# A minibinder against single-stranded DNA-binding protein

The starting design was a helical minibinder of 82 residues, modelled against single-stranded DNA-binding protein. All structures and outcomes here are computed predictions, and none was checked by experiment.

Target sequence: MSLRNKVTLIGYTGKEVETVNFESGNVKASVSLATSDHYTNAKGEKVEETQWHNLIAFGKVAEILQKFVPKGKEIAIEGKLTYRSYDDKDGVKRYITEIRVDEILLLGGK

Starting binder sequence: SKKEEKEFEKLKKEKREGAKKEIKKYLKEEGYSKEKRKELYNLMVDELDDMLDRLRPYLENLARISASFLLHVLIRRVVAAQ

Here is the predicted structure of the unmutated complex.
Amino acid sequence: MSLRNKVTLIGYTGKEVETVNFESGNVKASVSLATSDHYTNAKGEKVEETQWHNLIAFGKVAEILQKFVPKGKEIAIEGKLTYRSYDDKDGVKRYITEIRVDEILLLGGK
Amino acid sequence: SKKEEKEFEKLKKEKREGAKKEIKKYLKEEGYSKEKRKELYNLMVDELDDMLDRLRPYLENLARISASFLLHVLIRRVVAAQ
Repeated sequence: MSLRNKVTLIGYTGKEVETVNFESGNVKASVSLATSDHYTNAKGEKVEETQWHNLIAFGKVAEILQKFVPKGKEIAIEGKLTYRSYDDKDGVKRYITEIRVDEILLLGGK
Repeated sequence: SKKEEKEFEKLKKEKREGAKKEIKKYLKEEGYSKEKRKELYNLMVDELDDMLDRLRPYLENLARISASFLLHVLIRRVVAAQ
């Protein structure tokens, strides 16, 4: 794992894990992860801020996600930020940030 | 298999000992009292054991996990939750 590009997130999955099986035998898994921050702003108001992250994983980590991570599961991940673009159906270029998961911890609960 | 269980116990011991060292260092550097360090240490080790046990079927993932990642998660789950 690169020390120059390292991300750690703890949160809850937002949907069922989607998988793709390649002819090579490799597996790719994709899932959204919600992280929430709570703080008190300058006005004394409590604020909750939720961020959604796109997780991708390959190989053994993808298998863990597929087999043991239902919707709403709390997990901790460590990985790296990746960026890509694609043209949508209307020809508009879209940008997506994905976190390629290198390590996962299955936290309490289901 | 007996081979996989033996390998798991070896890896768990290695990761556990590495994480325990990082936990002790963290708690001392944060300036917790001796009594509070003992309390938090015990809670963090209990959670650590649970997290490591959940990886029993996935030895390669367990082998790659760093002590710093384990410590980071333990701080957020145990210290931040207190």

Binder helix 4 lay across the target's strands, with Phe69 and Val73 over a hydrophobic patch around target Ala76 and Leu105. From helix 3, binder Asn61 and Arg64 hydrogen-bonded to the target backbone. Binder Tyr58, in a loop, rested against a target helix, while helix 2 met the stretch from target Leu105 to Leu107. Each mutant was built on and compared with the current lead, initially this design. Swaps always refer to binder residues.

## The target backbone and the hydrophobic patch

The first mutant was L55F/N61D/R64I. Binder Leu55 had grazed target Ile104 and Leu105, Asn61 had touched target Ile64 and hydrogen-bonded to the backbone of Ile104, and Arg64 had bonded to the backbone of target Asp102. What followed for predicted binding was severe impairment. The binder could not be placed reliably. Loss of hydrogen-bond donors may have contributed, though the three swaps were not separated.

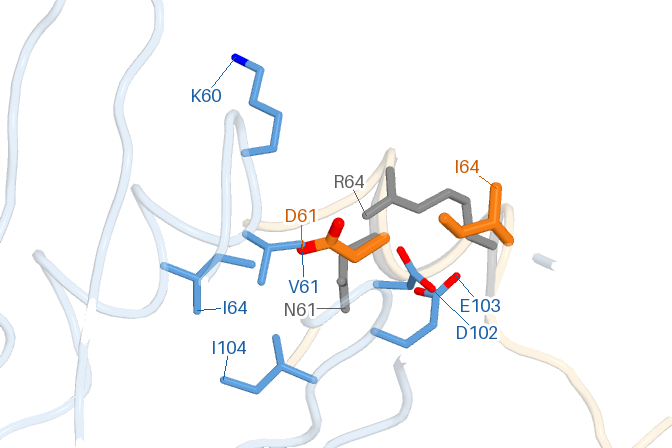
N61D/R64I overlaid on the earlier pose, with old side chains in gray, new ones in orange and target residues, including Ile64, Asp102 and Ile104, in blue. In every panel, a dashed line is a polar contact in that particular model; only those that persist from model to model count as bonds in the text.

F69N/R76M replaced a ring that had contacted target Thr8, Ala76, Ile77, Glu78, Glu103 and Leu105, and an arginine that had leaned on target Ile10. On this prediction, the pair would make binding much weaker. No dependable pose emerged. Small, polar asparagine was probably a poor substitute for a ring covering so much nonpolar surface.

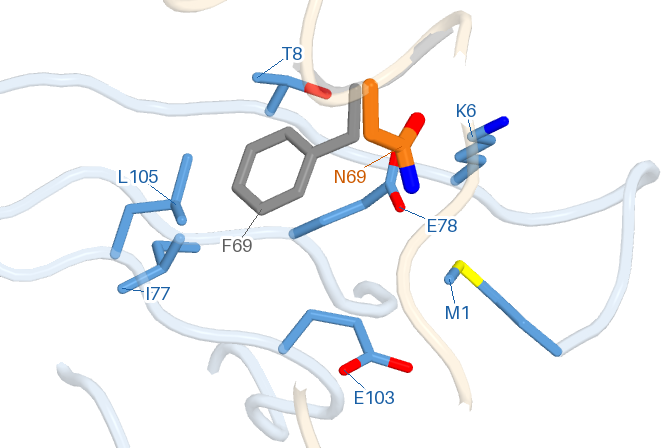
F69N overlaid on the earlier pose, near target Thr8, Ile77, Glu78 and Leu105.

## The loops and the end of helix 4

In Y58I/I65Y/R77A, the old tyrosine had touched target Ile64 and Phe68, and the isoleucine target Glu103 and Leu105. The arginine had formed a salt bridge with target Glu74 and lain against Leu107. After these swaps, the binder showed a large loss in predicted affinity relative to the current lead. Its placement was uncertain, leaving no contacts from which to assign a cause.

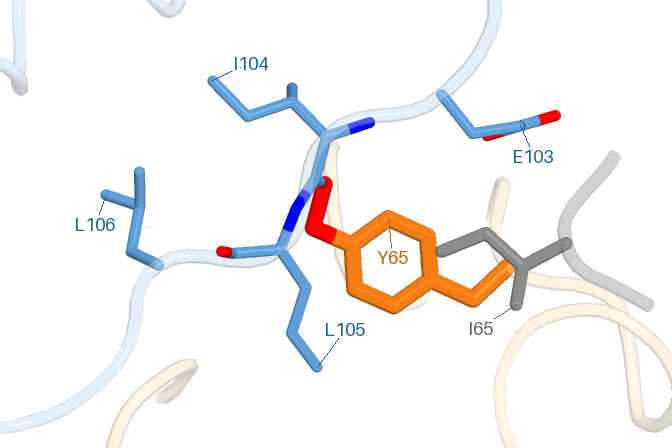
I65Y beside target Glu103, Ile104, Leu105 and Leu106.

Y58G/R76L/R77A removed the same tyrosine and salt bridge, along with binder Arg76 beside target Ile10. The modelled result was impaired binding. Binder Gly58 made no lasting contact, Leu76 met target Thr8, and Ala77 only brushed target Ile10. Binder His72 gained a hydrogen bond to target Lys6, but Asn61 lost its backbone bond and Val73 left target Leu105. Glycine may have both removed packing and loosened the loop.

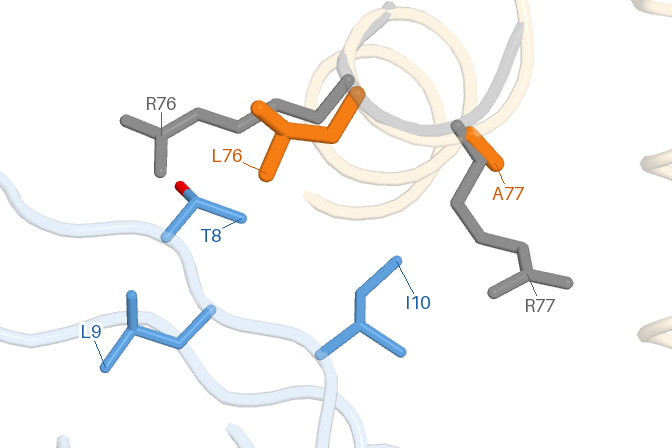
R76L/R77A near target Thr8 and Ile10, with the old binder overlaid on the new pose.

E60Y/R77L changed a glutamate that had skimmed target Lys60 and the arginine paired with target Glu74. The prediction was that this would weaken binding. Binder Tyr60 settled against target Lys60, and Leu77 against target Ile10 and Leu107. The salt bridge was gone but packing was added, so the contacts gave no clear explanation.

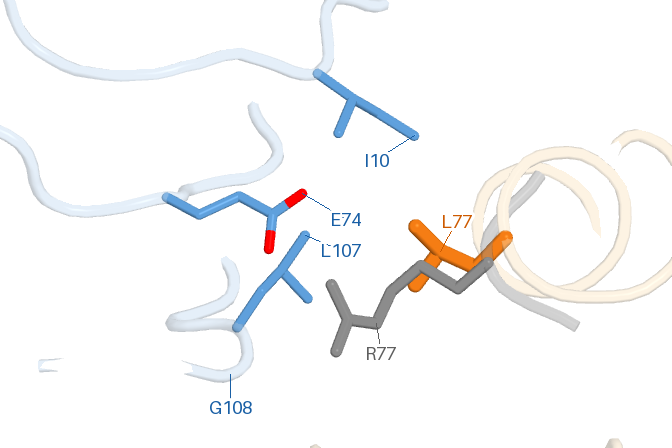
R77L among target Ile10, Glu74, Leu107 and Gly108.

## Helices 2 and 4 against the strands

R54A/V73K replaced an arginine that had touched target Leu106, close to the like charge of target Lys73, and a valine seated on target Ile10, Ala76 and Leu105. Computed affinity fell far below that of the current lead, and no reliable complex was obtained. Burying a charged lysine in a nonpolar patch is costly, which made V73K the likelier cause.

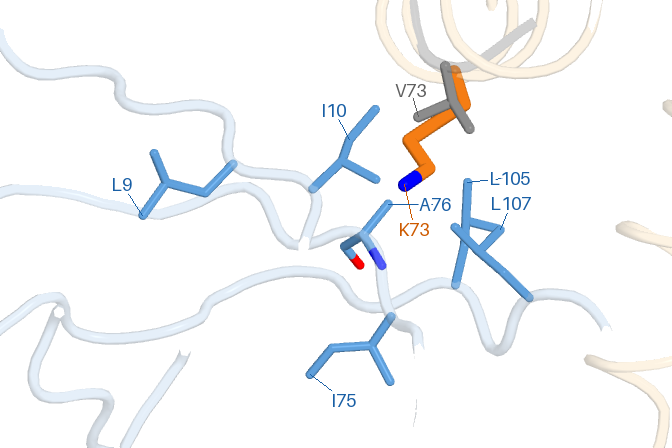
V73K overlaid on the earlier pose, facing target Ile10, Ala76 and Leu105.

The binder was next changed by R54H/N61E/F69Y, affecting the contact with target Leu106, the bond to target Ile104 and the ring on the hydrophobic patch. Predicted binding was badly impaired, and the pose was unresolved. Tyrosine's hydroxyl may have lacked a partner in the patch, and a charged glutamate side chain cannot donate a hydrogen bond as asparagine does.

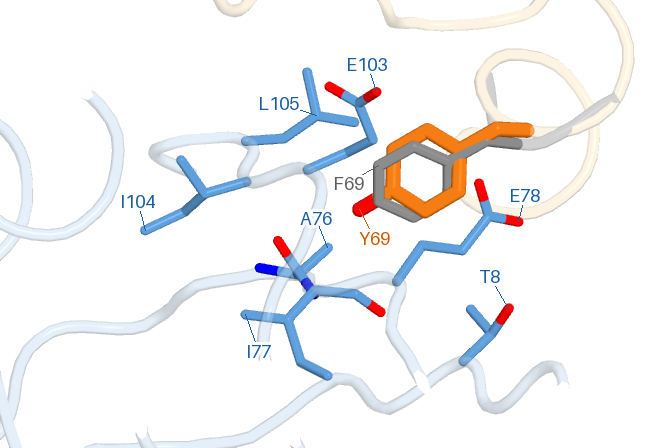
F69Y overlaid on the earlier pose, among target Ala76, Glu78, Glu103 and Leu105.

In E9L/R76Q/R77I, binder Glu9 in helix 1 had made no lasting contact, Arg76 had touched target Ile10, and Arg77 had engaged target Glu74 and Leu107. On this prediction, the swaps would make binding much stronger, and the mutant became the current lead. Binder Gln76 kept the contact with target Ile10, which the new isoleucine just grazed, while binder Met51 left target Leu107. These contacts did not explain the gain, although the salt bridge was evidently dispensable here.

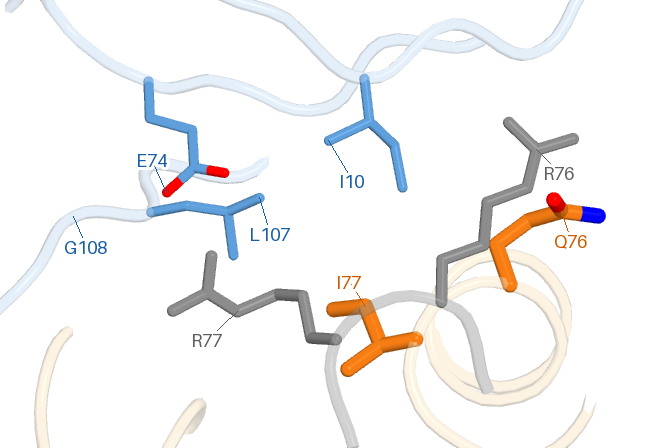
R76Q/R77I with target Ile10, Glu74, Leu107 and Gly108.

## Helix 3 and the rim of the patch

Y58S/N61F/R64A was built on this new lead, in which binder Tyr58 touched target Phe68 and Leu106, Asn61 bonded to the backbone of target Ile104 and Leu106, and Arg64 lay against target Lys60. The mutant showed a large loss in predicted affinity. The pose shifted, with binder Ser58 on target Ile64, Phe61 against target Val61, Ile64, Glu103 and Ile104, and Ala64 just reaching target Glu103. The added packing apparently could not replace the asparagine's hydrogen bonds.

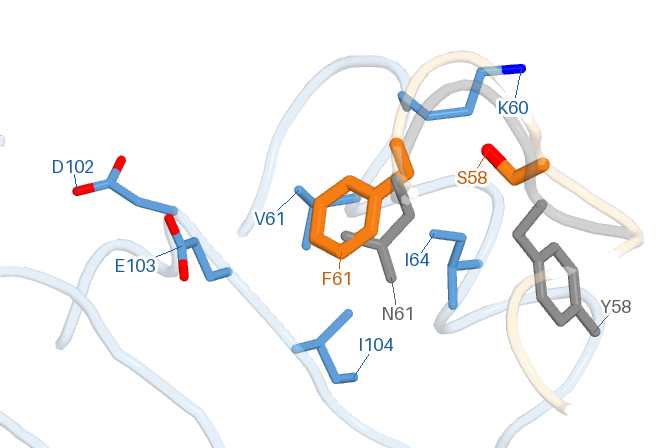
Y58S/N61F near target Val61, Ile64 and Ile104, with the old binder overlaid on the new pose.

E47K/I65M/H72R altered a glutamate with no regular partner, an isoleucine on target Leu105 and a histidine hydrogen-bonded to target Glu78. Severe impairment of modelled binding followed. Binder Lys47 stayed unengaged, Met65 still touched target Leu105, and Arg72 formed a salt bridge with target Glu78 and a hydrogen bond to Thr8. Elsewhere some contacts were gained, but binder Leu55 left target Leu105 and Leu106, and binder Glu60 lost a salt bridge with target Lys67. This mixed picture singled out no swap.

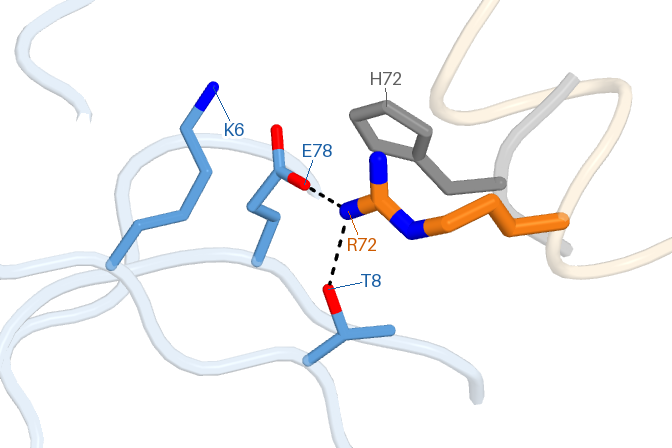
H72R beside target Lys6, Thr8 and Glu78.

In L55F/S66N/F69H, the old leucine had rested on target Leu105 and Leu106, the serine had bonded to target Glu103 through both backbone and side chain, and the phenylalanine had covered the patch. These swaps were predicted to make binding much weaker. No trustworthy pose was found. Histidine is smaller and more polar than phenylalanine, so the result was consistent with a need for a fully nonpolar ring.

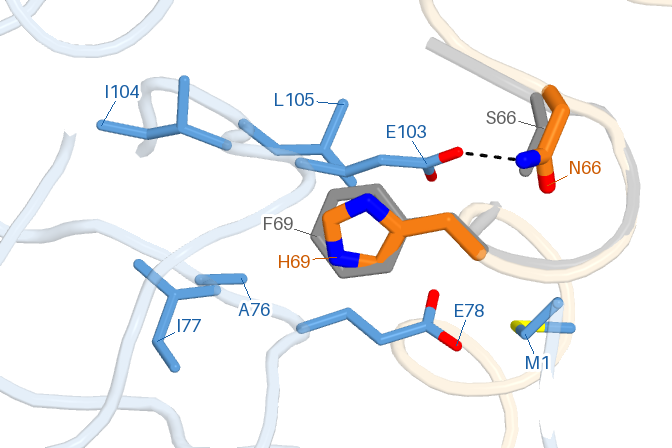
S66N/F69H near target Ala76, Glu78, Glu103 and Leu105.

E60D/N61F/S68K changed the glutamate paired with target Lys67, the asparagine bonded to the target backbone and a serine without a lasting contact. Afterwards, computed affinity lay far below the current lead's. Neither binder Asp60 nor Lys68 engaged the target, and Phe61 again met target Val61, Ile64, Glu103 and Ile104 in a shifted pose. The recurrence suggested that a bulky ring displaced the binder where asparagine had anchored it.

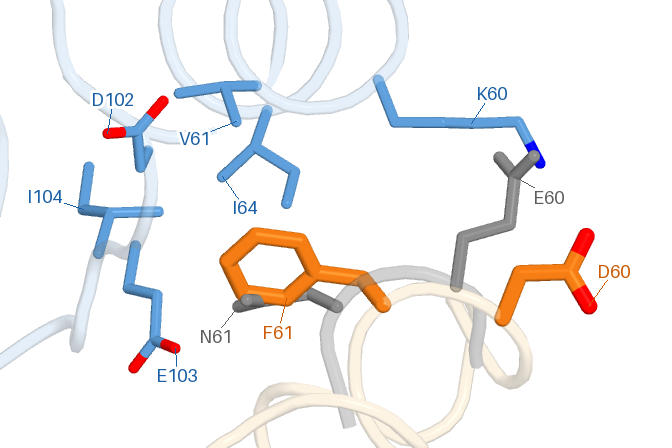
E60D/N61F near target Val61, Ile64 and Ile104, with the old binder overlaid on the new pose.

## Around target Leu105 and Leu106

I65L/F69Y changed two residues that had both touched target Leu105, the ring also reaching target Ala76 through Glu78, Glu103 and Ile104. What followed for predicted binding was heavy impairment, with no well-defined complex. As in the earlier mutant containing F69Y, the cost of burying a hydroxyl was a plausible reason, though I65L could have contributed.

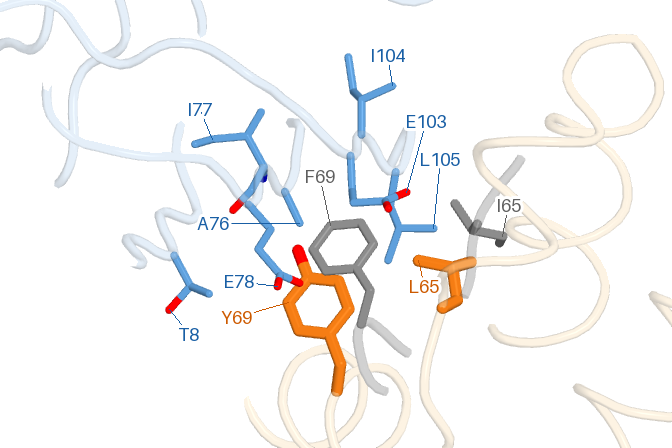
I65L/F69Y with target Ala76, Ile77, Glu103 and Leu105.

In R54K/L55Y/S66Q, the arginine had touched target Gly108 and bonded to its backbone, the leucine had lain on target Leu105 and Leu106, and the serine had held target Glu103. On this prediction, binding would be weaker. Binder Lys54 kept the backbone bond and touched target Leu106, while Tyr55 bonded to the backbone of target Ile104 and Leu105. Binder Gln66 found no partner, Glu60 lost its salt bridge and Asn61 lost its backbone bonds. The tyrosine may have competed with that asparagine for the same stretch of strand.

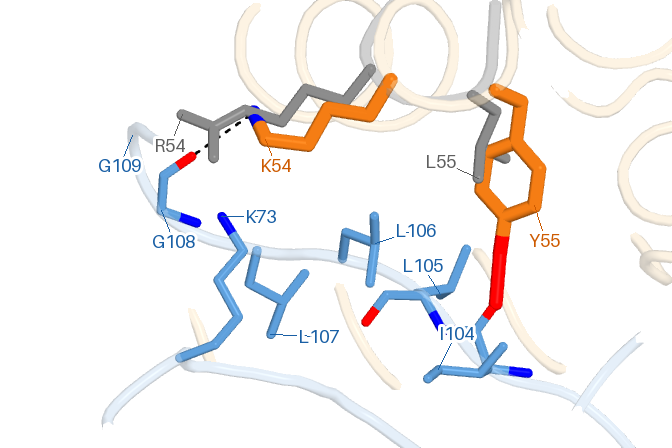
R54K/L55Y along target Ile104 to Gly109, with the old binder overlaid on the new pose.

R54L/I65Y/V73F replaced the arginine at target Gly108, the isoleucine on target Leu105 and the valine on target Ala76 and Leu105. The binder showed a steep loss in expected affinity and could not be positioned with confidence. Two aromatic rings in place of compact side chains probably overcrowded the patch.

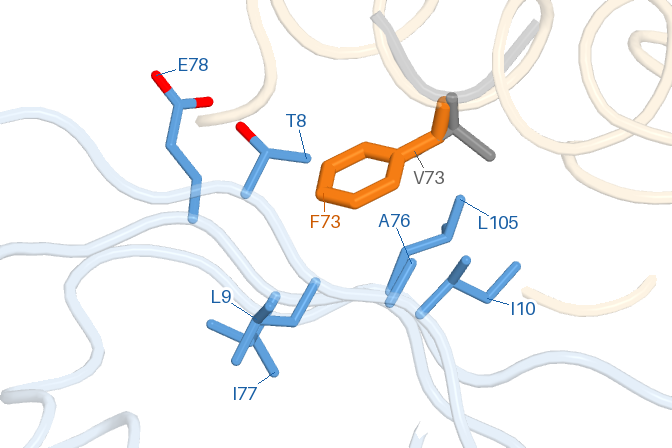
V73F facing target Thr8, Ile10, Ala76 and Leu105.

Y58L/S66N exchanged the tyrosine on target Phe68 and Leu106 and the serine bonded to target Glu103. There was essentially no net effect on predicted binding, and the current lead was kept. In a shifted pose, binder Leu58 met target Ile64 and Phe68, and Asn66 brushed target Glu78. Binder Leu55 lost its packing and Glu60 its salt bridge, but Met51 reached target Leu107 and Arg54 bonded to the backbone of target Leu106. The new contacts seemed to offset those lost.

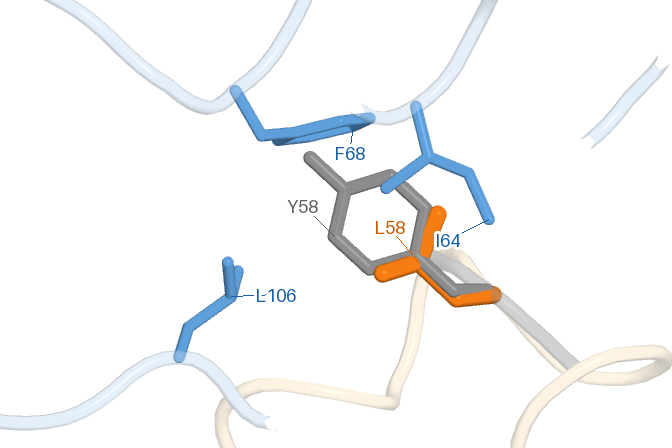
Y58L near target Ile64, Phe68 and Leu106, with the old binder overlaid on the new pose.

## Beside target Lys60 and Glu78

D46K/R64S changed a helix 2 aspartate with no lasting target contact and the arginine lying against target Lys60. The pair was predicted to make binding much stronger, and this mutant became the current lead. Binder Lys46 remained unengaged, Ser64 lightly touched target Ile64 and Glu103, and binder Ile77 settled onto target Ile10. Removing a positive charge from beside a lysine may have helped, but neither swap was tried alone.

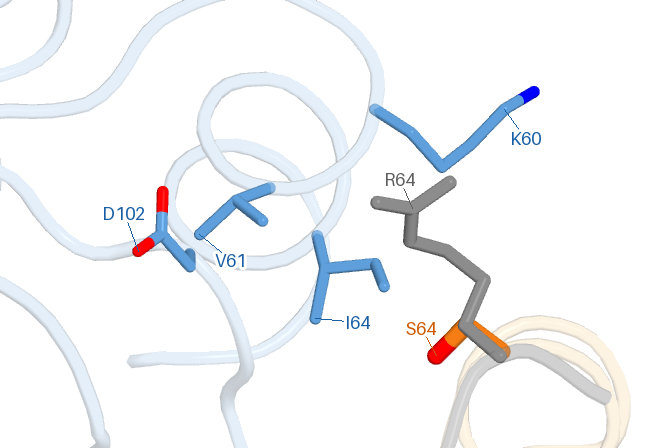
R64S beside target Lys60, Val61, Ile64 and Asp102.

L59K/S64L/H72R replaced a leucine with no regular target partner, the new serine near target Ile64 and Glu103, and the histidine bonded to target Glu78. The binder showed rough parity in predicted affinity with the current lead, and the swaps were not carried forward. Binder Lys59 made no lasting contact, Leu64 met target Lys60, and Asn61 gained contact with target Ile64. Binder Arg72 formed a salt bridge with target Glu78 but sat near target Lys6, so attraction and repulsion may have cancelled.

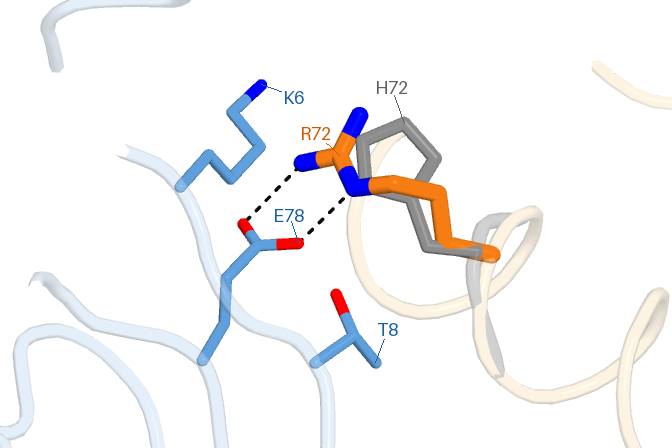
H72R with target Lys6, Thr8 and Glu78.

## The whole interface

The best design overall was the starting binder with E9L/D46K/R64S/R76Q/R77I, and it was predicted to bind far more strongly than the start, in a confidently modelled pose.

Final binder sequence: SKKEEKEFLKLKKEKREGAKKEIKKYLKEEGYSKEKRKELYNLMVKELDDMLDRLRPYLENLASISASFLLHVLIQIVVAAQ

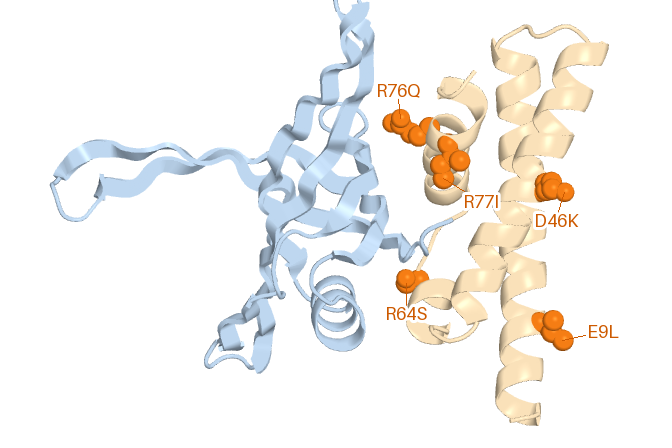
The final complex, with the target in pale blue, the binder in pale orange and side chains that differ from the start as orange spheres.

The predictions favored a binder that covered the patch around target Ala76 and Leu105 with phenylalanine at position 69 and a compact nonpolar residue, valine, at 73. They also favored asparagine at 61, hydrogen-bonded to the backbone of target Ile104 and Leu106. Every mutant that altered one of these three fared far worse, although each carried other swaps too.

Around that core, binder Leu55 and Tyr58 supplied hydrophobic contact, while Glu60, Ser66 and His72 paired with target Lys67, Glu103 and Glu78, respectively. This rim allowed some exchange, since leucine at 58, asparagine at 66 and arginine at 72 each appeared in a mutant that matched its lead. Both predicted gains came with replacing peripheral arginines by smaller, uncharged residues (serine at 64, glutamine at 76 and isoleucine at 77), each time alongside a swap away from the interface.

On these predictions, the things to avoid were polar groups at binder position 69, charge or bulk at 73, acidic or aromatic side chains at 61, and aromatic rings at 55 or 65.